Substitutions in a minibinder against ribosome-binding factor A

The target is ribosome-binding factor A from Mycoplasmatota.

Target sequence: MSKIKTLRLEATIHKLLSQAISTEINNSLIKTSVITAIKLSDDKSVAKIYIDCLIPNNIAKTLQAYKDATGVFRHVLSKHLTIRRIPQLVFYYDDSISKGAKIDQILAEIKQEKKENHE

Starting binder sequence: MSFKDLSPEEREKLEEELYNIEKMYYLLNIQIKVFYGDENEPEKAKKLRKMVKEILKEAIEYGNVDEALELLIEFMQLIPKNQ

Folding the sequences together gives this model.
Amino acid sequence: MSKIKTLRLEATIHKLLSQAISTEINNSLIKTSVITAIKLSDDKSVAKIYIDCLIPNNIAKTLQAYKDATGVFRHVLSKHLTIRRIPQLVFYYDDSISKGAKIDQILAEIKQEKKENHE
Amino acid sequence: MSFKDLSPEEREKLEEELYNIEKMYYLLNIQIKVFYGDENEPEKAKKLRKMVKEILKEAIEYGNVDEALELLIEFMQLIPKNQ
């Protein structure tokens, strides 16, 4: 499978799982979290799903909630994907934002809002 | 309100709050991109990003961080549904 085809599949899985959180999930830990990235293994047998929380929630409990909901997520994928086998879902905490973000950059972006043509 | 007028303890607490807001802003933009990307509904995505920026600007300027976080969480629930 080409790298482009792999990236498209990852984007499709990302959208489908994020939609499932909105429509199929009632767990508050999951509903107040965001899937930040999907990474397929080379053989497409595993999908690594990276998550982070919108509010300061317990990360371990949030990851366990995702693990407990795996059946719902796999069902959604099986209904909408045309691939032969649905990958195994493995959930990880994504803390890369905490290492790369600077508050000064966010404040500058907010102050430059008029560059986004909101006349 | 000025950051330089704060004690070391007050500055540390404010920095933690601003970090949480920065993280939420970044995560909300990921969610908007997943559902509305520039090519599918570019004007709606632009409008949603503007609304998030205005909420965060008000929180920073007026110190309404807890209220802003509640609004952003509610806003997050609307992004995928748009009902």

Every structure and effect described here was computed, not measured.

The first mutant was E61R/I73L. The binder's E61, in helix 2, had no stable partner, while I73, in helix 3, rested on the target's I55. Against the starting design, this variant won on predicted affinity and became the running best. The binder shifted, with L73 settling on target L54 and R61 grazing target E113. Leucine's shape may have suited that greasy loop, though either substitution could have contributed.

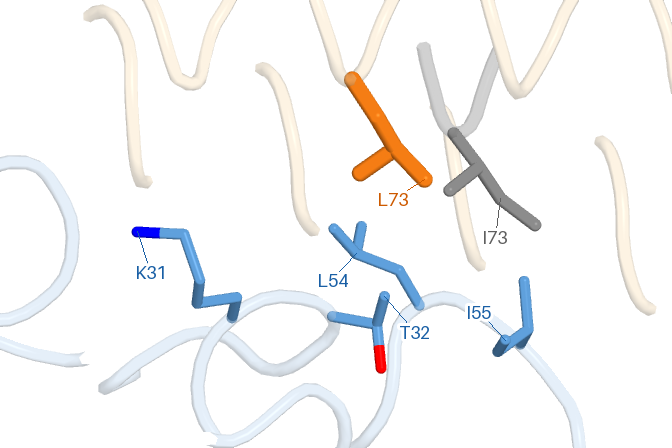
I73L near target L54 and I55, with the old side chain in gray, the new one in orange and target residues in blue. The close-ups each come from a single predicted structure, whose polar contacts are dashed; the text counts only contacts that most of the models share.

Y19A/E22L changed helix 1, where Y19 brushed the target's I97 and E22 lay against its I103, near the like-charged D104. Predicted affinity was far lower than that of the running best, and no reliable binding pose emerged. Removing a charge clash might have been expected to help, so losing the tyrosine ring was one plausible cause.

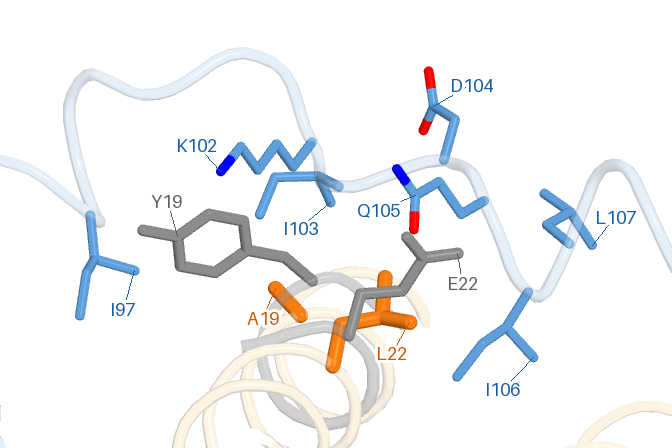
Y19A/E22L laid onto the earlier pose, near target I97, I103 and D104.

In N20F/K53H, helix 1 lost an asparagine that skimmed target P56, and helix 2 lost a lysine salt-bridged to target E109. The prediction left the running best as the better binder. F20 lay across the target's L54, I55 and P56, while H53 leaned on its I106 and hydrogen-bonded to its K102 and E109. These added contacts did not explain the decline.

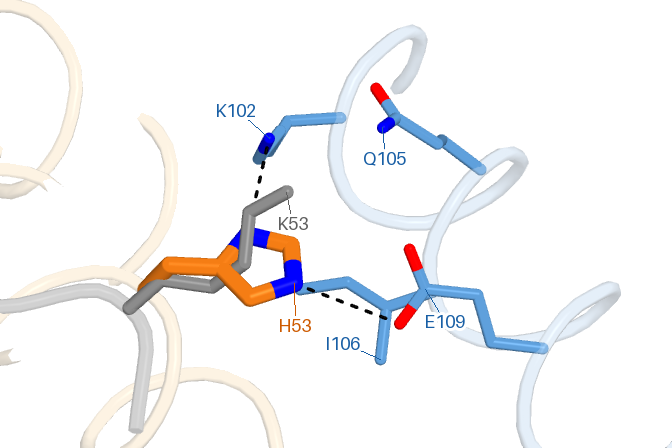
K53H beside target K102, I106 and E109.

K53Y/I60W replaced the same lysine along with I60, a helix 2 residue touching target I110. The pair seemed to hurt predicted binding badly, and the complex could not be modelled with confidence. Two large rings may have crowded the place where helix 2 met the target's helix.

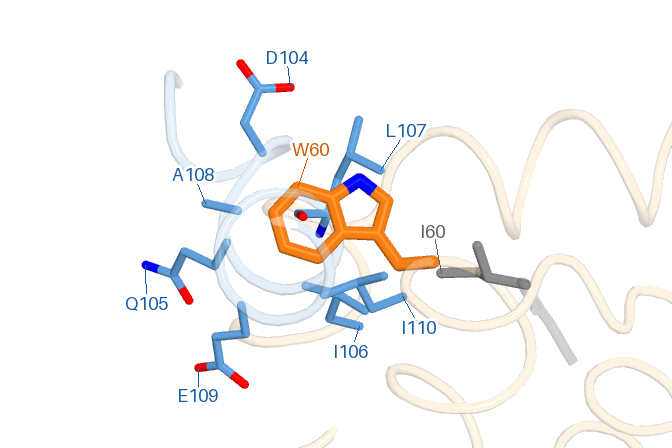
I60W laid onto the earlier pose, near target I106, L107 and I110.

I30N/V34D altered helix 1, where I30 sat on the target's T36 and the binder's V34 sat against the target's H14 and K15. It left the predicted hold on the target much looser, with no trustworthy pose. Both positions probably needed nonpolar surface, since burying an amide or a carboxylate is costly without well-placed partners.

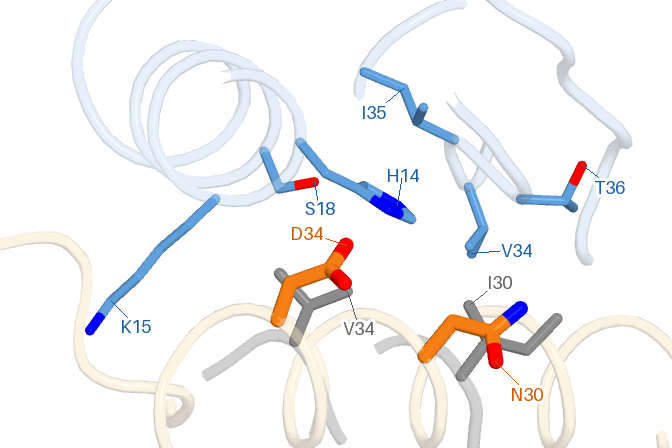
I30N/V34D laid onto the earlier pose, near target H14, K15 and T36.

L28F/F35L swapped two hydrophobic side chains in helix 1. L28 had contacted target L54, and F35 had covered target S18 and Q19. Against the running best, the variant roughly tied on predicted affinity and was not kept. Both new residues retained those partners, although the binder's L73 left target L54. Either site apparently accepted a ring or an aliphatic chain.

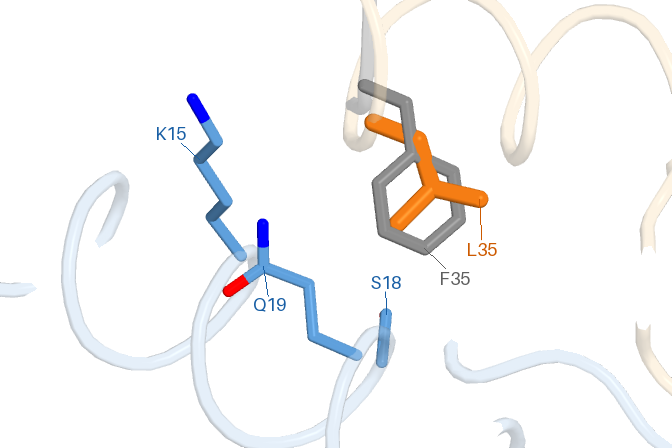
F35L beside target K15, S18 and Q19.

L28F/I30V again replaced the leucine on target L54, this time with the isoleucine on target T36. Its computed affinity was about the same as the running best's, so it was set aside. In a shifted pose, V30 still reached T36, but F28 had no lasting partner. Position 28's contact looked dispensable, and valine seemed large enough at 30.

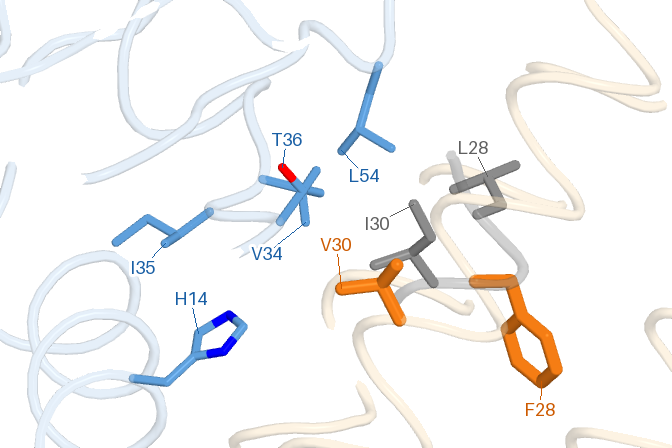
L28F/I30V near target V34, T36 and L54.

N20I/L27T changed the asparagine near target P56 and the binder's L27, which nestled among the target's V34, D52 and L54 in the middle of helix 1. The running best was predicted to remain much the better binder. The mutant had no convincing pose. Threonine, shorter and more polar than leucine, may have left that patch poorly covered, though N20I could have shared the blame.

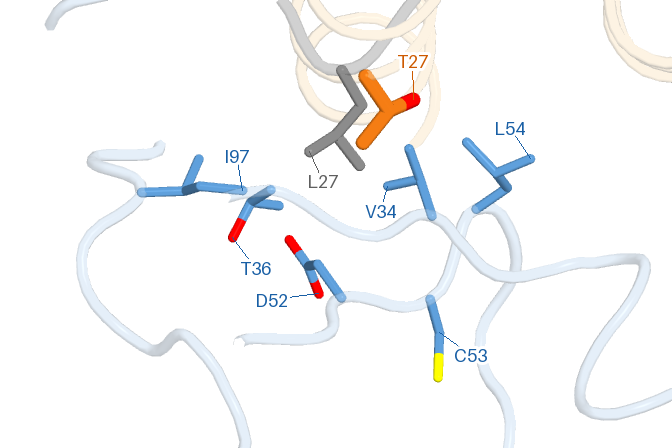
N20I/L27T, showing position 27 near target V34, D52 and L54.

V34Q/E39Y replaced the binder's valine against target H14 and K15, plus a loop glutamate with no regular target contact. This seemed very damaging to predicted binding, and the binder's placement became uncertain. As with aspartate earlier, a polar residue at 34 accompanied a steep loss, hinting that compact, nonpolar packing mattered there.

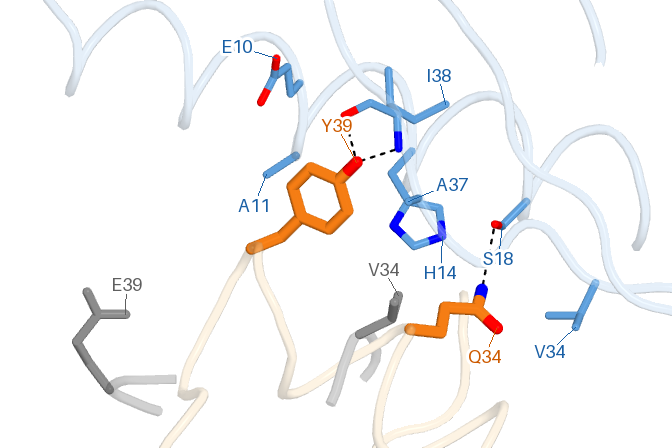
V34Q/E39Y near target A11, H14 and S18.

L69Q/P80Q put two glutamines into helix 3, where L69 had touched target I55 and P80 had touched target S22. The predicted hold became tighter, and both substitutions joined the running best. Q69 made no consistent contact, and the binder's L73 lost target L54. Q80, however, stayed on S22, hydrogen-bonding to it through backbone and also to the backbone of target K31, while the binder's Q83 gained a hydrogen bond to target Q19. Proline cannot donate hydrogen bonds, so glutamine probably suited this polar edge better.

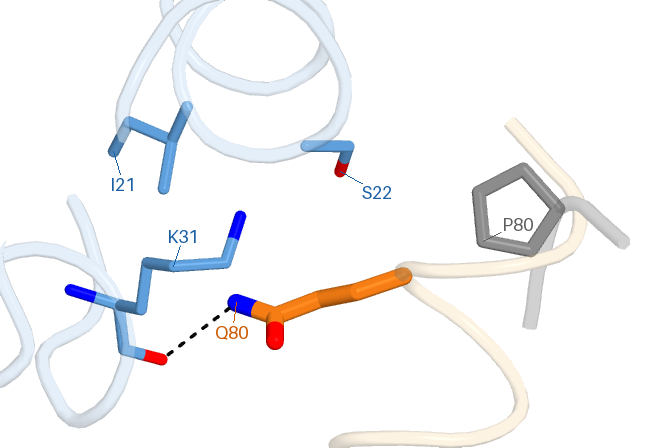
P80Q near target S22 and K31, with the old binder laid onto the new pose.

E22D/L27N shortened two helix 1 side chains. E22 now touched the target's A101 and I106 and hydrogen-bonded to the backbone of its K102 and I103, while L27 contacted its V34, D52, L54 and I97. Against the running best, the variant lost heavily on predicted affinity and yielded no dependable pose. A polar residue at 27 was again a likely culprit, although E22D was not tested separately.

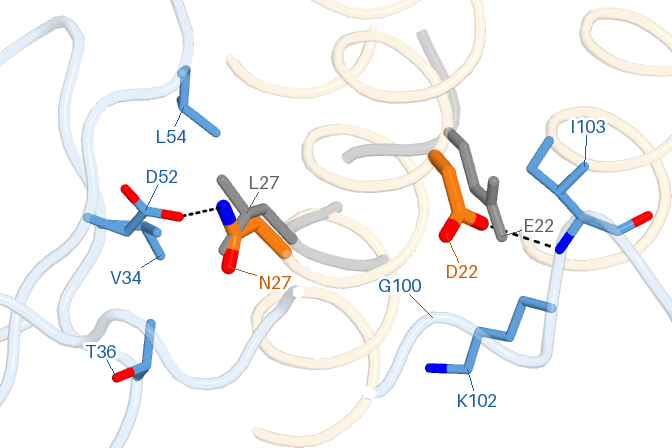
E22D/L27N near target V34, D52, L54, K102 and I103.

K53Q/R61E removed the lysine paired with target E109 and reversed the earlier change at 61, where arginine only grazed target E113. Predicted affinity was essentially level with the running best, which stayed in place. Neither new residue held a target contact, and the binder's L73 regained target L54. The salt bridge and the arginine both appeared to contribute little.

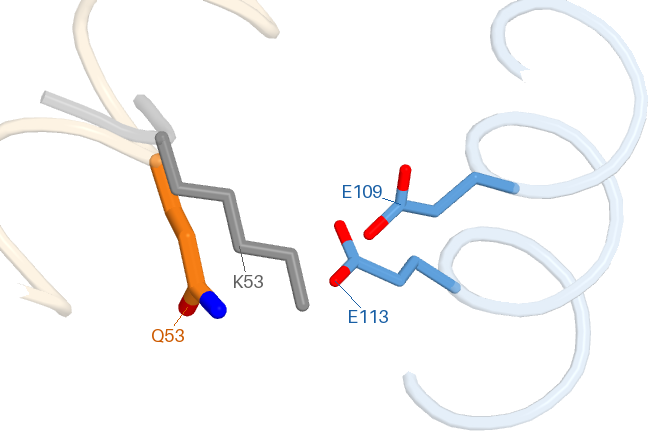
K53Q near target E109 and E113.

Y26F/I30L made two conservative changes in helix 1, at the tyrosine on target I97 and the isoleucine on target T36. The running best was still expected to bind better. L30 kept T36, but F26 only brushed the target's I97, A101 and K102. The binder's L27 also lost target V34, and its Q83 lost the hydrogen bond to target Q19. The missing hydroxyl or the altered branching may have unsettled the helix's fit.

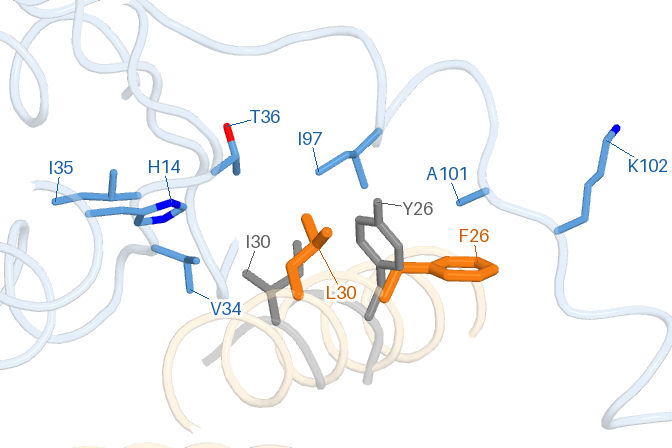
Y26F/I30L near target T36, I97, A101 and K102.

E22G/K57R removed the glutamate side chain that bonded to the backbone of target K102 and I103, and replaced a helix 2 lysine salt-bridged to target E113. It seemed to help predicted binding and became the running best. G22 lay lightly against the target's I103 and L107, and R57 kept the salt bridge while adding contact with target I110. The binder's K53 also reached I110, and its I60 reached target K111. Glycine may have made room for the target's helix in a way that leucine and aspartate could not, but the arginine might also explain the gain.

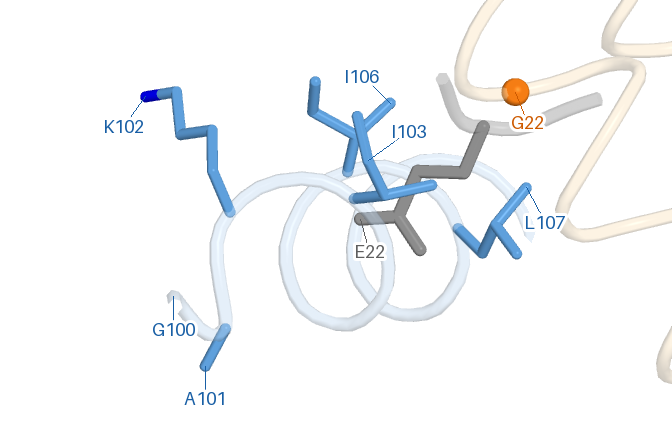
E22G beside target K102, I103, I106 and L107.

L18V/Y19E changed neighbors in helix 1. L18 just reached target L107, and Y19 now rested on target I103. The modelled grip was far looser than the running best's. V18 picked up I103, but E19 had no stable partner, and the binder's K23 and Y26 both lost I103. Together with the Y19A mutant, this suggested that the tyrosine helped seat that hydrophobic part of the target.

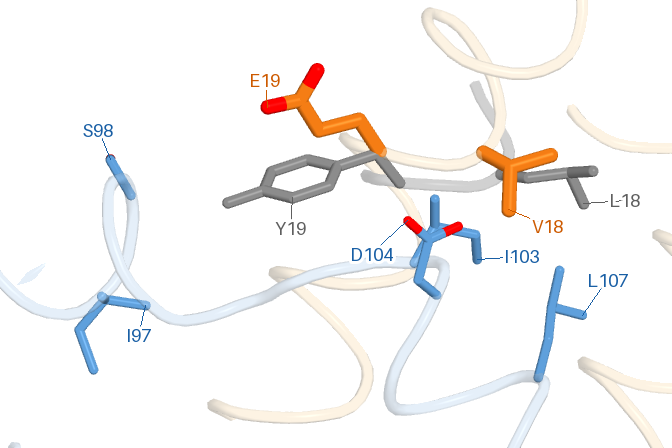
L18V/Y19E near target I103, D104 and L107.

L27I/L28M replaced the leucine on the target's V34, D52 and L54, and the adjacent leucine on L54. Against the running best, it lost by a wide margin on predicted affinity. Both new residues kept those partners, yet the binder's Y26 lost target I103 and I106, and its K23 lost I103. Since position 28 had tolerated phenylalanine, isoleucine's branch near the backbone was the likelier problem, perhaps changing how helix 1 sat.

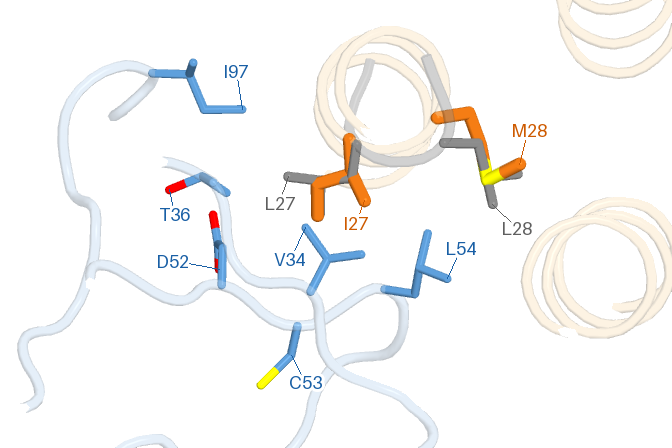
L27I/L28M near target V34, D52 and L54.

F35M/I60V altered the phenylalanine on target S18 and Q19 and the isoleucine against target L107, I110 and K111. Computed affinity was about unchanged, and the mutant was not carried forward. M35 kept both partners, while V60 gave up only L107. Both sites seemed to accept somewhat smaller nonpolar residues.

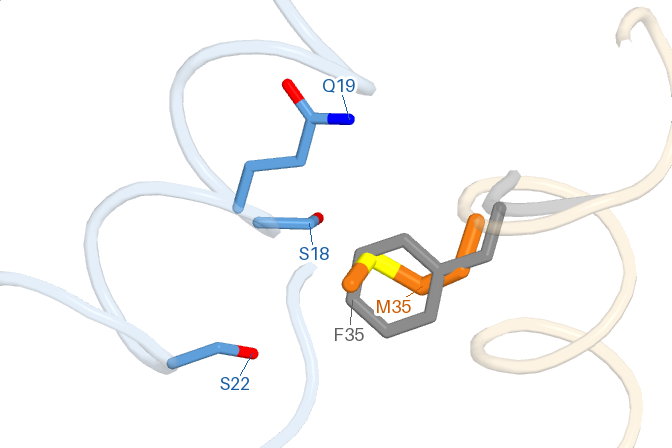
F35M beside target S18, Q19 and S22.

L27F/R57Q enlarged the leucine on target V34, D52 and L54, and neutralized the arginine that touched target I110 and paired with target E113. The running best was predicted to be the better binder by far. F27 additionally reached the target's T36 and I97, but the binder's K23 and Y26 lost target I103, and its L28 lost target L54. Q57 kept I110 without the salt bridge. The ring may have displaced helix 1, and the lost charge may have added to the cost.

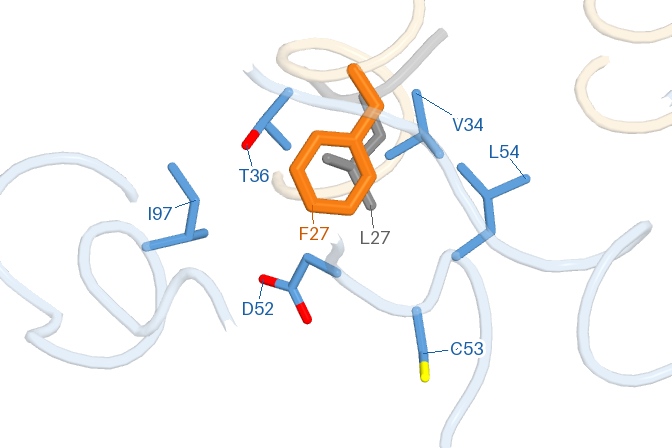
L27F/R57Q, showing position 27 near target V34, T36, D52, L54 and I97.

The best design overall carried E22G/K57R/E61R/L69Q/I73L/P80Q. It was predicted to bind far better than the start, with a confidently modelled interface.

Final binder sequence: MSFKDLSPEEREKLEEELYNIGKMYYLLNIQIKVFYGDENEPEKAKKLRKMVKEILREAIRYGNVDEAQELLLEFMQLIQKNQ

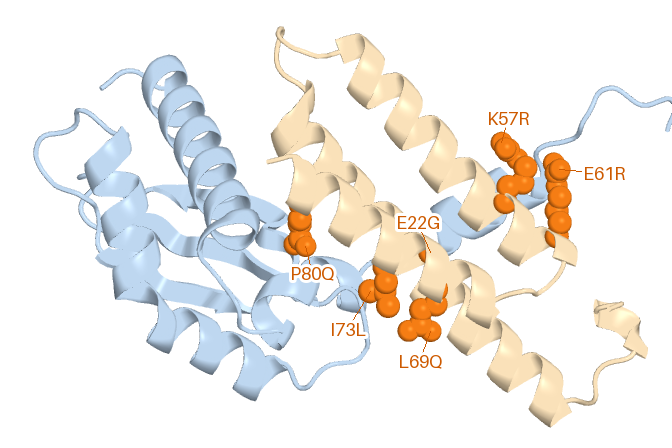
The final complex, with the target in pale blue, the binder in pale orange and side chains that differ from the start as orange spheres.

For this target, the predictions favored a closely fitted helix 1. Leucine at binder position 27 covered the target's V34, D52 and L54, and every mutant replacing it, whether with a polar, beta-branched or aromatic residue, fared far worse. They also favored tyrosines at 19 and 26 against target I103, valine at 34 against target H14 and K15, and isoleucine or valine at 30 on target T36. Glycine served at 22, while positions 28 and 35 accepted several hydrophobic side chains. The binder's K23, salt-bridged to target D52, and its M24 and M76, on target L54, were never varied.

In helix 2, the predictions favored arginine at 57 facing target I110 and E113, with a modest aliphatic residue at 60. In helix 3, they favored leucine at 73 by the target's L54 and I55, and glutamine at 80 by its S22 and K31. Because substitutions came in pairs, each of these preferences is an inference. The changes to avoid appeared to be polar residues at 27, 30 or 34, loss of the ring at 19, and added aromatic bulk at 27, 53 or 60, even where it brought extra contacts.